# Substitutions in an antibody Fv directed at a dienelactone hydrolase domain

The target is a dienelactone hydrolase domain-containing protein from Alphaproteobacteria, possibly represented here by a single domain. Its binding site spans a helix near the C terminus, neighbouring strands and an adjacent loop. All structures and changes in binding come from computation, not measurement.

Target sequence: MGFAAHLPASGEVMVVGYSSGAIFAEALLSIVPERFAGAVLLRPEPLSSNFRFPGMPAKPILIVAGKHDERRRHDDAAVLTQQLKKAGAVVSLHVVDAGHGWAGRNTDVTLARSCLATVATDQRALLA

Starting Fv sequence: VH: QVQLQESGAELMKPGASVKLSCKTSGYDISVVPIEWLKQRPGHGLEWVGEIDPADGETKYNEKFKGRATFTADTSSNMAYMQLSSLTTEDSAIYYCARPPITLPGVLLYWGQGTSVTVSS VL: DIVMTQSPSSLSVSAGEKVTLSCKSSQSLTDPKFGRKYLAWYQQKPGQAPKLLIYGASTRASGVPDRFTGSGSGTDFTLTISSVQAEDLAVYYCQNTLSTPLTFGAGTKLELK

Predicted complex (target, then binder):
């Protein structure tokens, strides 16, 4: 579903969402973007084909799409990427060799862990 | 500990090409972009561009478009910048840097710099 | 492209003095809705890579002494060093963090005497 990781310095959160949880994270980003330091969206789809996010300059978004995801349109991740970029977000798109569910090598968990571990390491260098 | 280790100094002739490397350690290179910067002696900093190692997407400063090429190899934690058609104006220190994930554009980690000298 | 203009280009002061460095941008670096500021300051000592000093216009990075204070909004930003120390000899750069191309001011060289 989804989790939030609080960033102590700002009170902002990194949100991680999977499938319906990723869609929920997108909806929250559209309503209260300032509450989020960024997002990790696993197996997301656009909220709608022509959705417009509010301005979120330099907001980091990591997207993980499955190459063989039967429950997503093949261009869903690319469409979402462009919608977020149009709002000013900085989007990193990972396409993994997996379907809608878990990657065969736990690639989604590994990427999400790497992202959150890097956030934690960066926070130690940023906090006075 | 996050480190960016750049390749050694280069002495080049006008018209040649040079390929600089940036070896990363202490994090997964694929989760954050690598930025490239140029600093001429006695001058300020100039952004050359960036690469997202996840999918190879690049952005180039217009001044370097067509001459600079970024690549990355996530399996070896390496990023590369190739600069072609060198002139004496390309003599500079080149840095790789990366932002914190939560603050794109802010350059938290820097390589030590690679000196490139272009002379006849 | 967002143009960053720094002043003065150089500054010579005695240890213990207060200095103020100016940075102006050609476009607002403050989010009009949420007030987030997209401005960083770097310190570069001779022979070294730049080091992040301030981000978000006013937040000190880890290990940066309290004498360094960033402030400002919109298009006008300042870096203040309340009591300059010998180790503060460096060039200071401001940077747009809002959008690419990432752009820097020309730098302010701080000299001690």
């Amino acid at each position: 579903m989804g989790f939030a990781a609080h960033l102590p310095a700002s009170g902002e959160v990194m949100v991680v969402g999977y499938s319906s949880g990723a869609i929920f994270a997108e909806a929250l980003l559209s309503i209260v973007p300032e509450r989020f330091a960024g997002a990790v969206l696993l197996r997301p789809e656009p909220l709608s084909s022509n959705f417009r996010f509010p301005g979120m300059p330099a907001k980091p978004i990591l997207i993980v799409a499955g190459k063989h995801d039967e429950r997503r349109r093949h261009d869903d991740a690319a469409v979402l990427t462009q919608q977020l970029k149009k709002a000013g977000a900085v989007v990193s798109l990972h396409v993994v060799d997996a379907g809608h569910g878990w990657a065969g090598r736990n690639t989604d968990v590994t990427l999400a862990r790497s992202c959150l571990a890097t956030v934690a390491t960066d926070q130690r260098a940023l906090l006075a | 500990q996050v480190q960016l280790q750049e390749s050694g100094a280069e002495l080049m002739k006008p018209g040649a090409s040079v390929k600089l490397s940036c070896k990363t350690s202490g994090y997964d290179i694929s989760v954050v972009p690598i930025e490239w910067l140029k600093q001429r002696p006695g001058h300020g900093l100039e952004w050359v561009g960036e690469i997202d190692p996840a999918d190879g997407e690049t952005k180039y400063n217009e001044k370097f478009k067509g001459r600079a090429t970024f690549t990355a190899d996530t399996s070896s934690n390496m990023a590369y910048m190739q600069l072609s058609s060198l002139t004496t104006e390309d003599s500079a220190i080149y840095y790789c840097a990366r932002p914190p994930i939560t603050l794109p554009g802010v350059l938290l980690y820097w390589g030590q710099g690679t000196s490139v000298t272009v002379s006849s | 492209d967002i143009v960053m203009t720094q002043s003065p280009s150089s500054l010579s002061v005695s240890a213990g003095e207060k200095v103020t460095l100016s940075c102006k941008s050609s476009q607002s670096l403050t989010d009009p809705k949420f007030g987030r500021k997209y401005l960083a300051w770097y310190q570069q000592k001779p022979g070294q890579a730049p080091k992040l000093l301030i981000y978000g216009a006013s937040t000190r990075a880890s290990g940066v002494p309290d004498r360094f204070t960033g402030s400002g909004s919109g298009t006008d930003f300042t870096l203040t060093i309340s009591s300059v120390q010998a180790e503060d000899l460096a060039v200071y750069y401001c940077q747009n963090t809002l959008s690419t191309p990432l752009t820097f001011g020309a730098g302010t060289k701080l000299e001690l005497k």

Binder residues are marked HC (heavy chain) or LC (light chain), and unmarked residues belong to the target. Numbering is sequential along each chain. Each design is compared with the parent sequence, the best obtained up to that point.

## 1. HC p.Asp55Ile and LC p.Phe34Gly

I read HC p.Asp55Ile with LC p.Phe34Gly as a large predicted loss for binding. In CDR-H2, isoleucine packs against Leu93, which aspartate only grazes. In CDR-L1, glycine gives up the aromatic ring that rests on Pro33 and Glu34. Losing that surface may be costly, but the two effects cannot be separated.

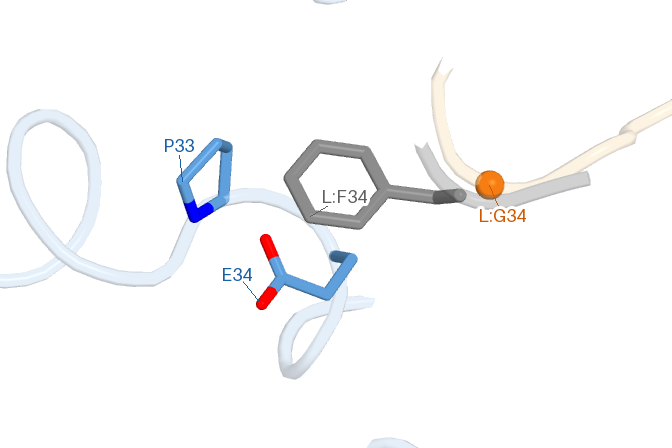
LC p.Phe34Gly beside Pro33 and Glu34, with the old side chain gray, the new residue orange and the target blue. Only one of the repeated predictions is pictured each time, with dashes for its possible hydrogen bonds; the text follows the consensus of the predictions, so the two can differ.

## 2. HC p.Arg98Gly and HC p.Leu108Phe

For HC p.Arg98Gly with HC p.Leu108Phe, the predicted outcome is a severe loss of affinity. In the parent's CDR-H3, HC Arg98 forms a salt bridge with Asp122, while HC Leu108 lies against Asp122, Ala125 and Leu126. The variant cannot be placed reliably, so lost charge pairing and crowding by the ring remain conjectures.

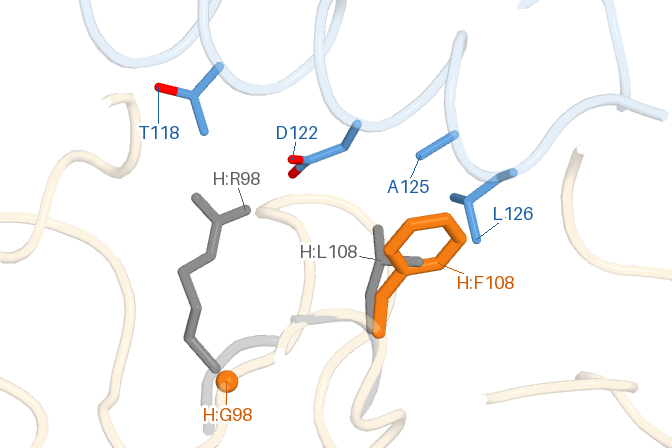
HC p.Arg98Gly and HC p.Leu108Phe laid onto the parent's pose, near Thr118, Asp122, Ala125 and Leu126.

## 3. HC p.Pro99Arg

Owing to HC p.Pro99Arg, the modelled complex weakens greatly. Proline only brushes Asp122, and arginine gains no firm contact. Elsewhere, HC Thr102 leaves Ala37, HC Asp28 leaves Ser114, and LC Tyr38 loses its hydrogen bond to the Pro57 backbone. The rigid proline probably helps shape CDR-H3.

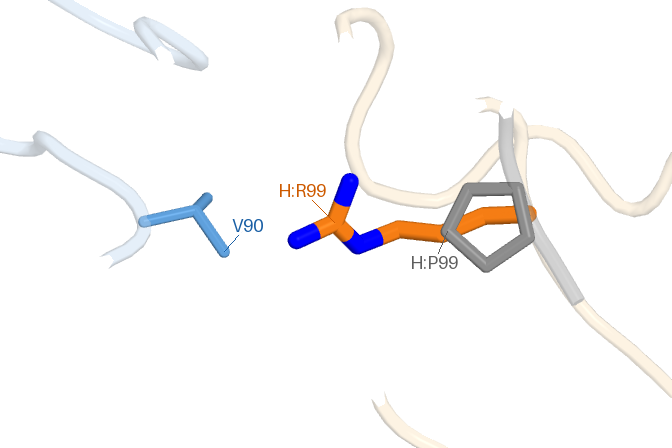
HC p.Pro99Arg near Val90.

## 4. HC p.Ser30Ile

Judged against the parent sequence, HC p.Ser30Ile confers greatly diminished predicted binding. This CDR-H1 position trades a hydrogen bond from its backbone to His94 for packing on His94 and Leu111. HC Val31 takes over from HC Asp28 in packing on Ser114, suggesting that the larger side chain displaces the loop.

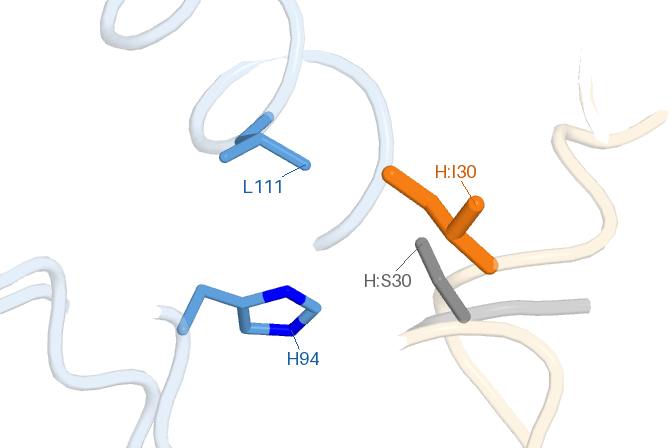
HC p.Ser30Ile beside His94 and Leu111.

## 5. HC p.Ser30Val

Set against the parent sequence, HC p.Ser30Val proves far inferior in computed binding. Valine also packs on His94 in place of the hydrogen bond, and the same exchange occurs at Ser114. Even a small branched, hydrophobic side chain appears to fit poorly here.

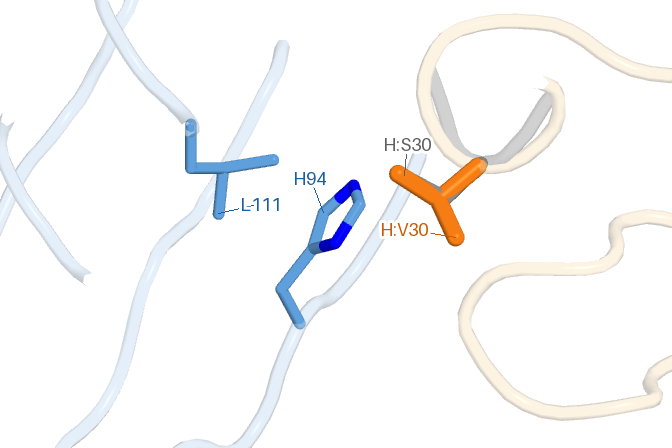
HC p.Ser30Val beside His94 and Leu111.

## 6. HC p.Thr102Arg

As I see it, HC p.Thr102Arg is a major predicted loss for binding. Threonine in CDR-H3 nestles against the nonpolar Met14, Ala37 and Val119. Arginine instead reaches Pro60 and hydrogen-bonds to Gln123, while CDR-H2 loses its links to Ser92 and Lys85. A long, charged side chain seems unable to occupy threonine's niche.

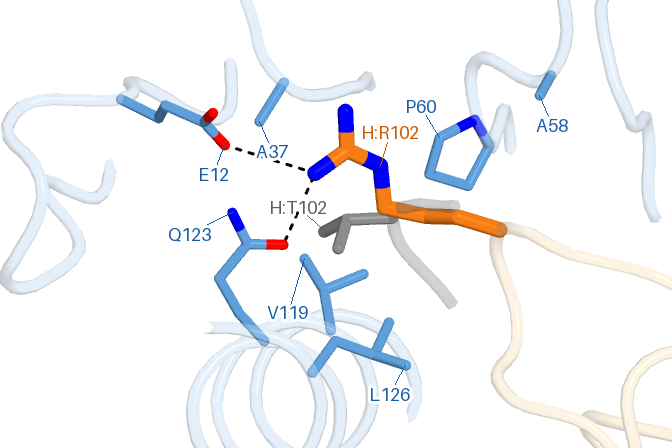
HC p.Thr102Arg among Ala37, Pro60, Val119 and Gln123.

## 7. HC p.Tyr27Thr

For HC p.Tyr27Thr, the predicted outcome is a loss of affinity. Both residues make only marginal contact with Thr118, and HC Asp28 even gains a hydrogen bond to Ser114. The contacts do not explain the result, although the ring may support CDR-H1 internally.

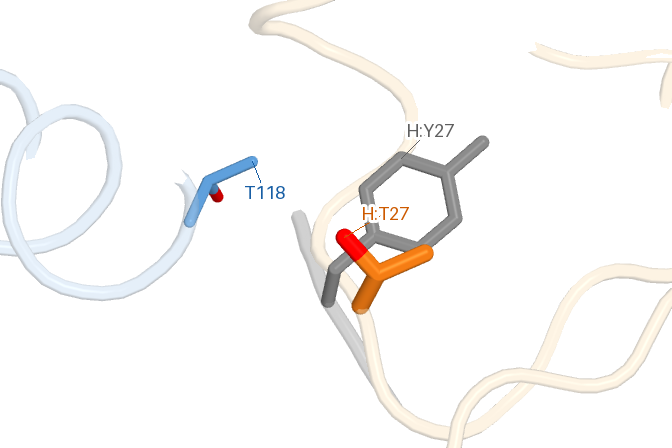
HC p.Tyr27Thr near Thr118.

## 8. LC p.Lys33Ile and LC p.Thr59Ser

With LC p.Lys33Ile and LC p.Thr59Ser, the modelled complex weakens sharply. Neither position, in CDR-L1 and CDR-L2 respectively, holds a lasting contact with the target before or after. LC Ser62 loses its hydrogen bond to the Leu127 backbone, but this hardly accounts for so large an effect.

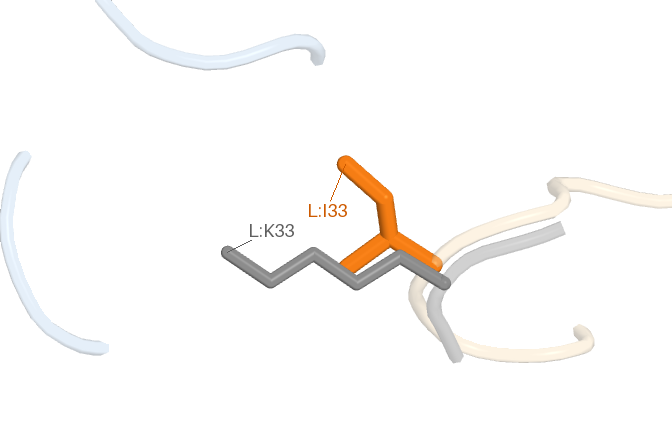
LC p.Lys33Ile, with no target residue close enough to be drawn.

## 9. HC p.Ile101Leu

Relative to the parent sequence, HC p.Ile101Leu confers improved predicted binding. Leucine retains this CDR-H3 position's packing on Cys115, Thr118 and Val119 and its backbone hydrogen bond to Asp122. HC Asp28 gains a hydrogen bond to Ser114, and HC Val31 reaches Cys115. Moving the branch point outward may seat the side chain better on the helix. HC Ser30 loses its bond to His94, so that bond alone is unlikely to explain designs 4 and 5. This design becomes the parent sequence.

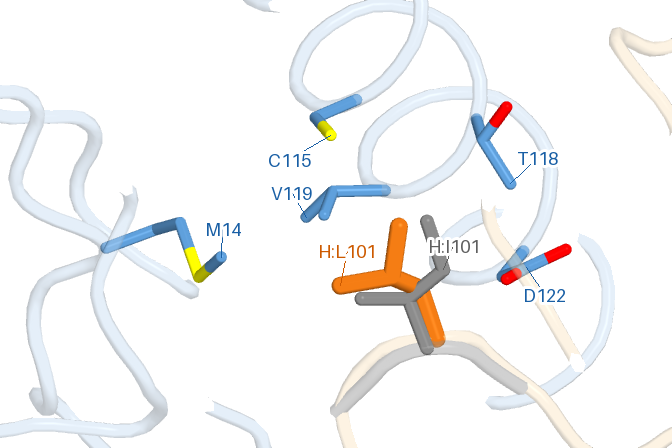
HC p.Ile101Leu against Cys115, Thr118, Val119 and Asp122.

## 10. HC p.Asp55Asn and LC p.Arg60Lys

The design carrying HC p.Asp55Asn and LC p.Arg60Lys is superior to its parent in computed binding. Asparagine hydrogen-bonds to the backbone of Leu93, a residue that aspartate scarcely reaches. In CDR-L2, lysine remains peripheral, brushing Leu126 but no longer Ala128. This comparison cannot apportion the gain, and both substitutions enter the parent sequence.

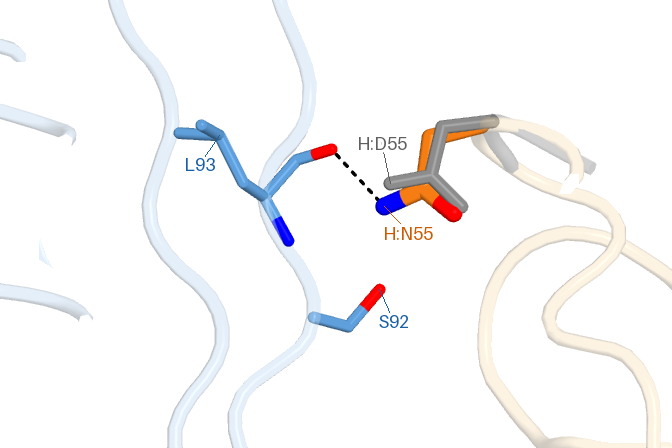
HC p.Asp55Asn beside Ser92 and Leu93.

## 11. HC p.Pro104Gly

I take HC p.Pro104Gly to be a large predicted loss for binding. Proline in CDR-H3 packs on Ala58, Pro60 and Val90, whereas glycine offers only a main-chain hydrogen bond with Ala58. LC Tyr38 also loses its packing on Ala58. The new bond probably cannot repay the lost nonpolar surface and rigidity.

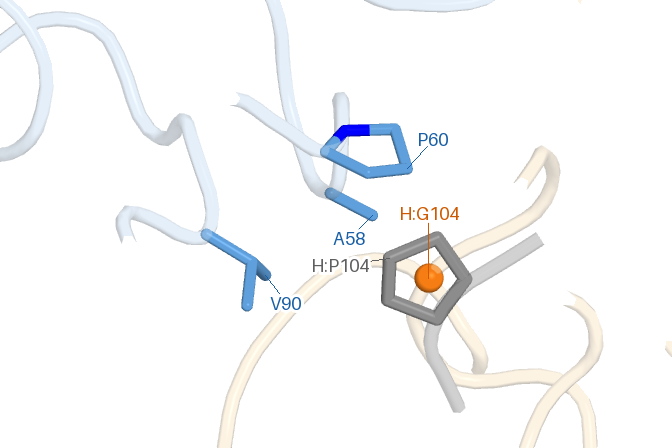
HC p.Pro104Gly beside Ala58, Pro60 and Val90.

## 12. HC p.Asn55Asp

For HC p.Asn55Asp, the predicted outcome is reduced affinity. The hydrogen bond to the Leu93 backbone disappears. Because LC Lys60 is retained, this reversion isolates a benefit of asparagine, plausibly because its amide can donate a hydrogen bond and a carboxylate cannot.

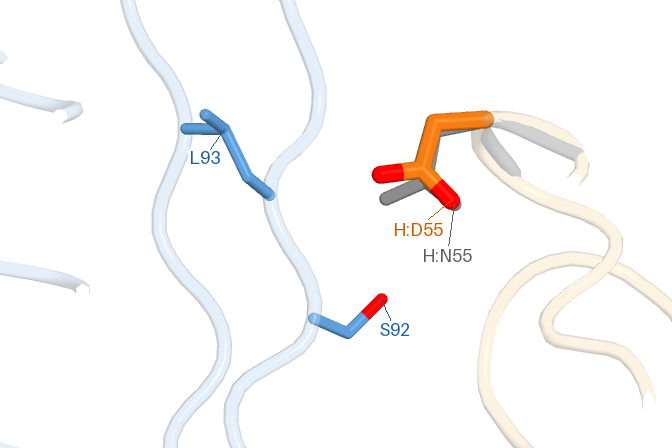
HC p.Asn55Asp beside Ser92 and Leu93.

## 13. HC p.Thr102Pro

Owing to HC p.Thr102Pro, the complex is expected to weaken greatly. Threonine packs on Ala37 and Val119 in the parent, but the variant's placement is too uncertain to assign contacts. Together with design 6, this suggests that the position needs both a compact side chain and a backbone free of proline's constraint.

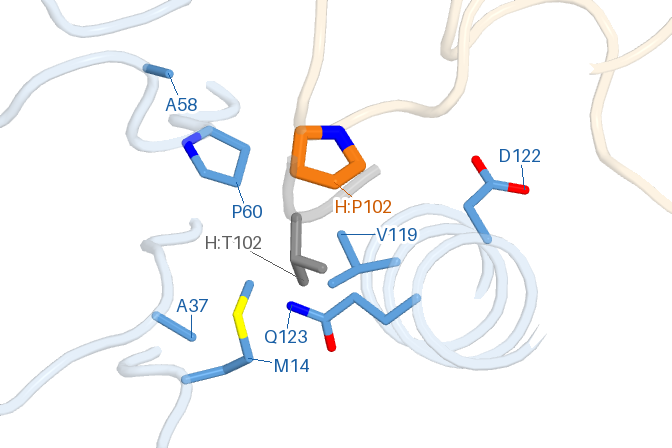
HC p.Thr102Pro near Met14, Ala37, Val119 and Asp122.

## 14. HC p.Glu57Asp

Judged against the parent sequence, HC p.Glu57Asp confers no appreciable change in predicted binding. The shorter CDR-H2 side chain loses the salt bridge with Lys85 and finds no other partner. That bridge apparently contributes little, as is common for exposed ion pairs. The parent keeps glutamate.

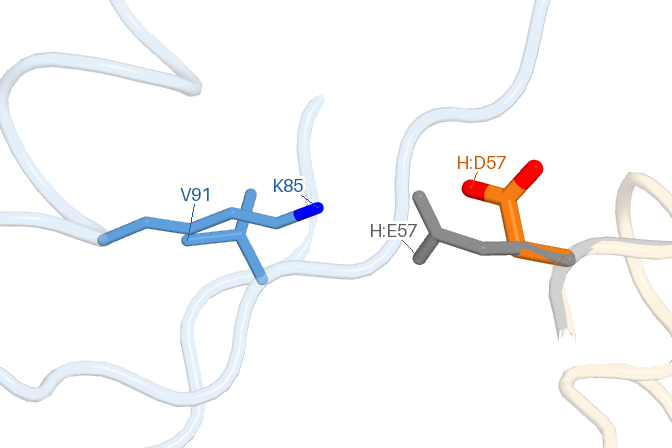
HC p.Glu57Asp near Lys85 and Val91.

## 15. HC p.Asp28His and HC p.Arg98Tyr

Set against the parent sequence, the design with HC p.Asp28His and HC p.Arg98Tyr is far inferior in computed binding. Histidine preserves the contacts with Ser114, but tyrosine forfeits the salt bridge with Asp122. The Fv shifts, bringing HC Tyr27 onto the helix and breaking the CDR-H2 hydrogen bonds to Ser92 and Leu93. As in design 2, loss of the arginine is a likely cause, though it is never tested alone.

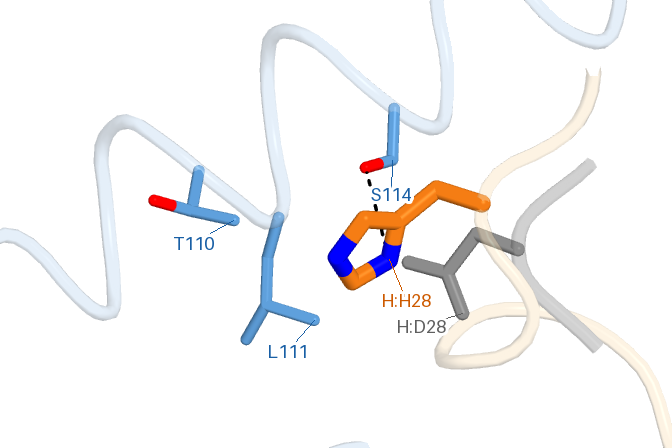
HC p.Asp28His near Thr110, Leu111 and Ser114.

## What the predictions favor

Design 10 is the best overall. It carries HC p.Ile101Leu, HC p.Asp55Asn and LC p.Arg60Lys, and is predicted to bind far better than the starting Fv, with a confidently modelled interface.

Final sequence: VH: QVQLQESGAELMKPGASVKLSCKTSGYDISVVPIEWLKQRPGHGLEWVGEIDPANGETKYNEKFKGRATFTADTSSNMAYMQLSSLTTEDSAIYYCARPPLTLPGVLLYWGQGTSVTVSS VL: DIVMTQSPSSLSVSAGEKVTLSCKSSQSLTDPKFGRKYLAWYQQKPGQAPKLLIYGASTKASGVPDRFTGSGSGTDFTLTISSVQAEDLAVYYCQNTLSTPLTFGAGTKLELK

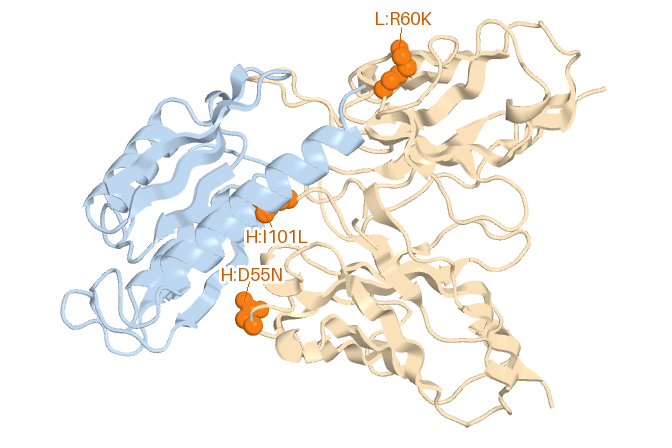
The final complex, with the target pale blue, the binder pale orange and the side chains that differ from the start as orange spheres.

The predictions favor an interface centred on CDR-H3, with leucine at HC 101 against the helix, a compact threonine at HC 102, and prolines at HC 99 and HC 104 for shape and packing. Arginine at HC 98 appears to anchor Asp122, and the ring of LC Phe34 covers Pro33, although evidence for both comes from paired substitutions. Along the strand, a neutral amide at HC 55 suits the Leu93 backbone, while HC 57 tolerates either acidic residue.

The models disfavor branched hydrophobic residues at HC 30, arginine at HC 99 or HC 102, proline at HC 102, glycine at HC 104 and threonine in place of HC Tyr27. Positions with little direct contact should not be assumed free to vary.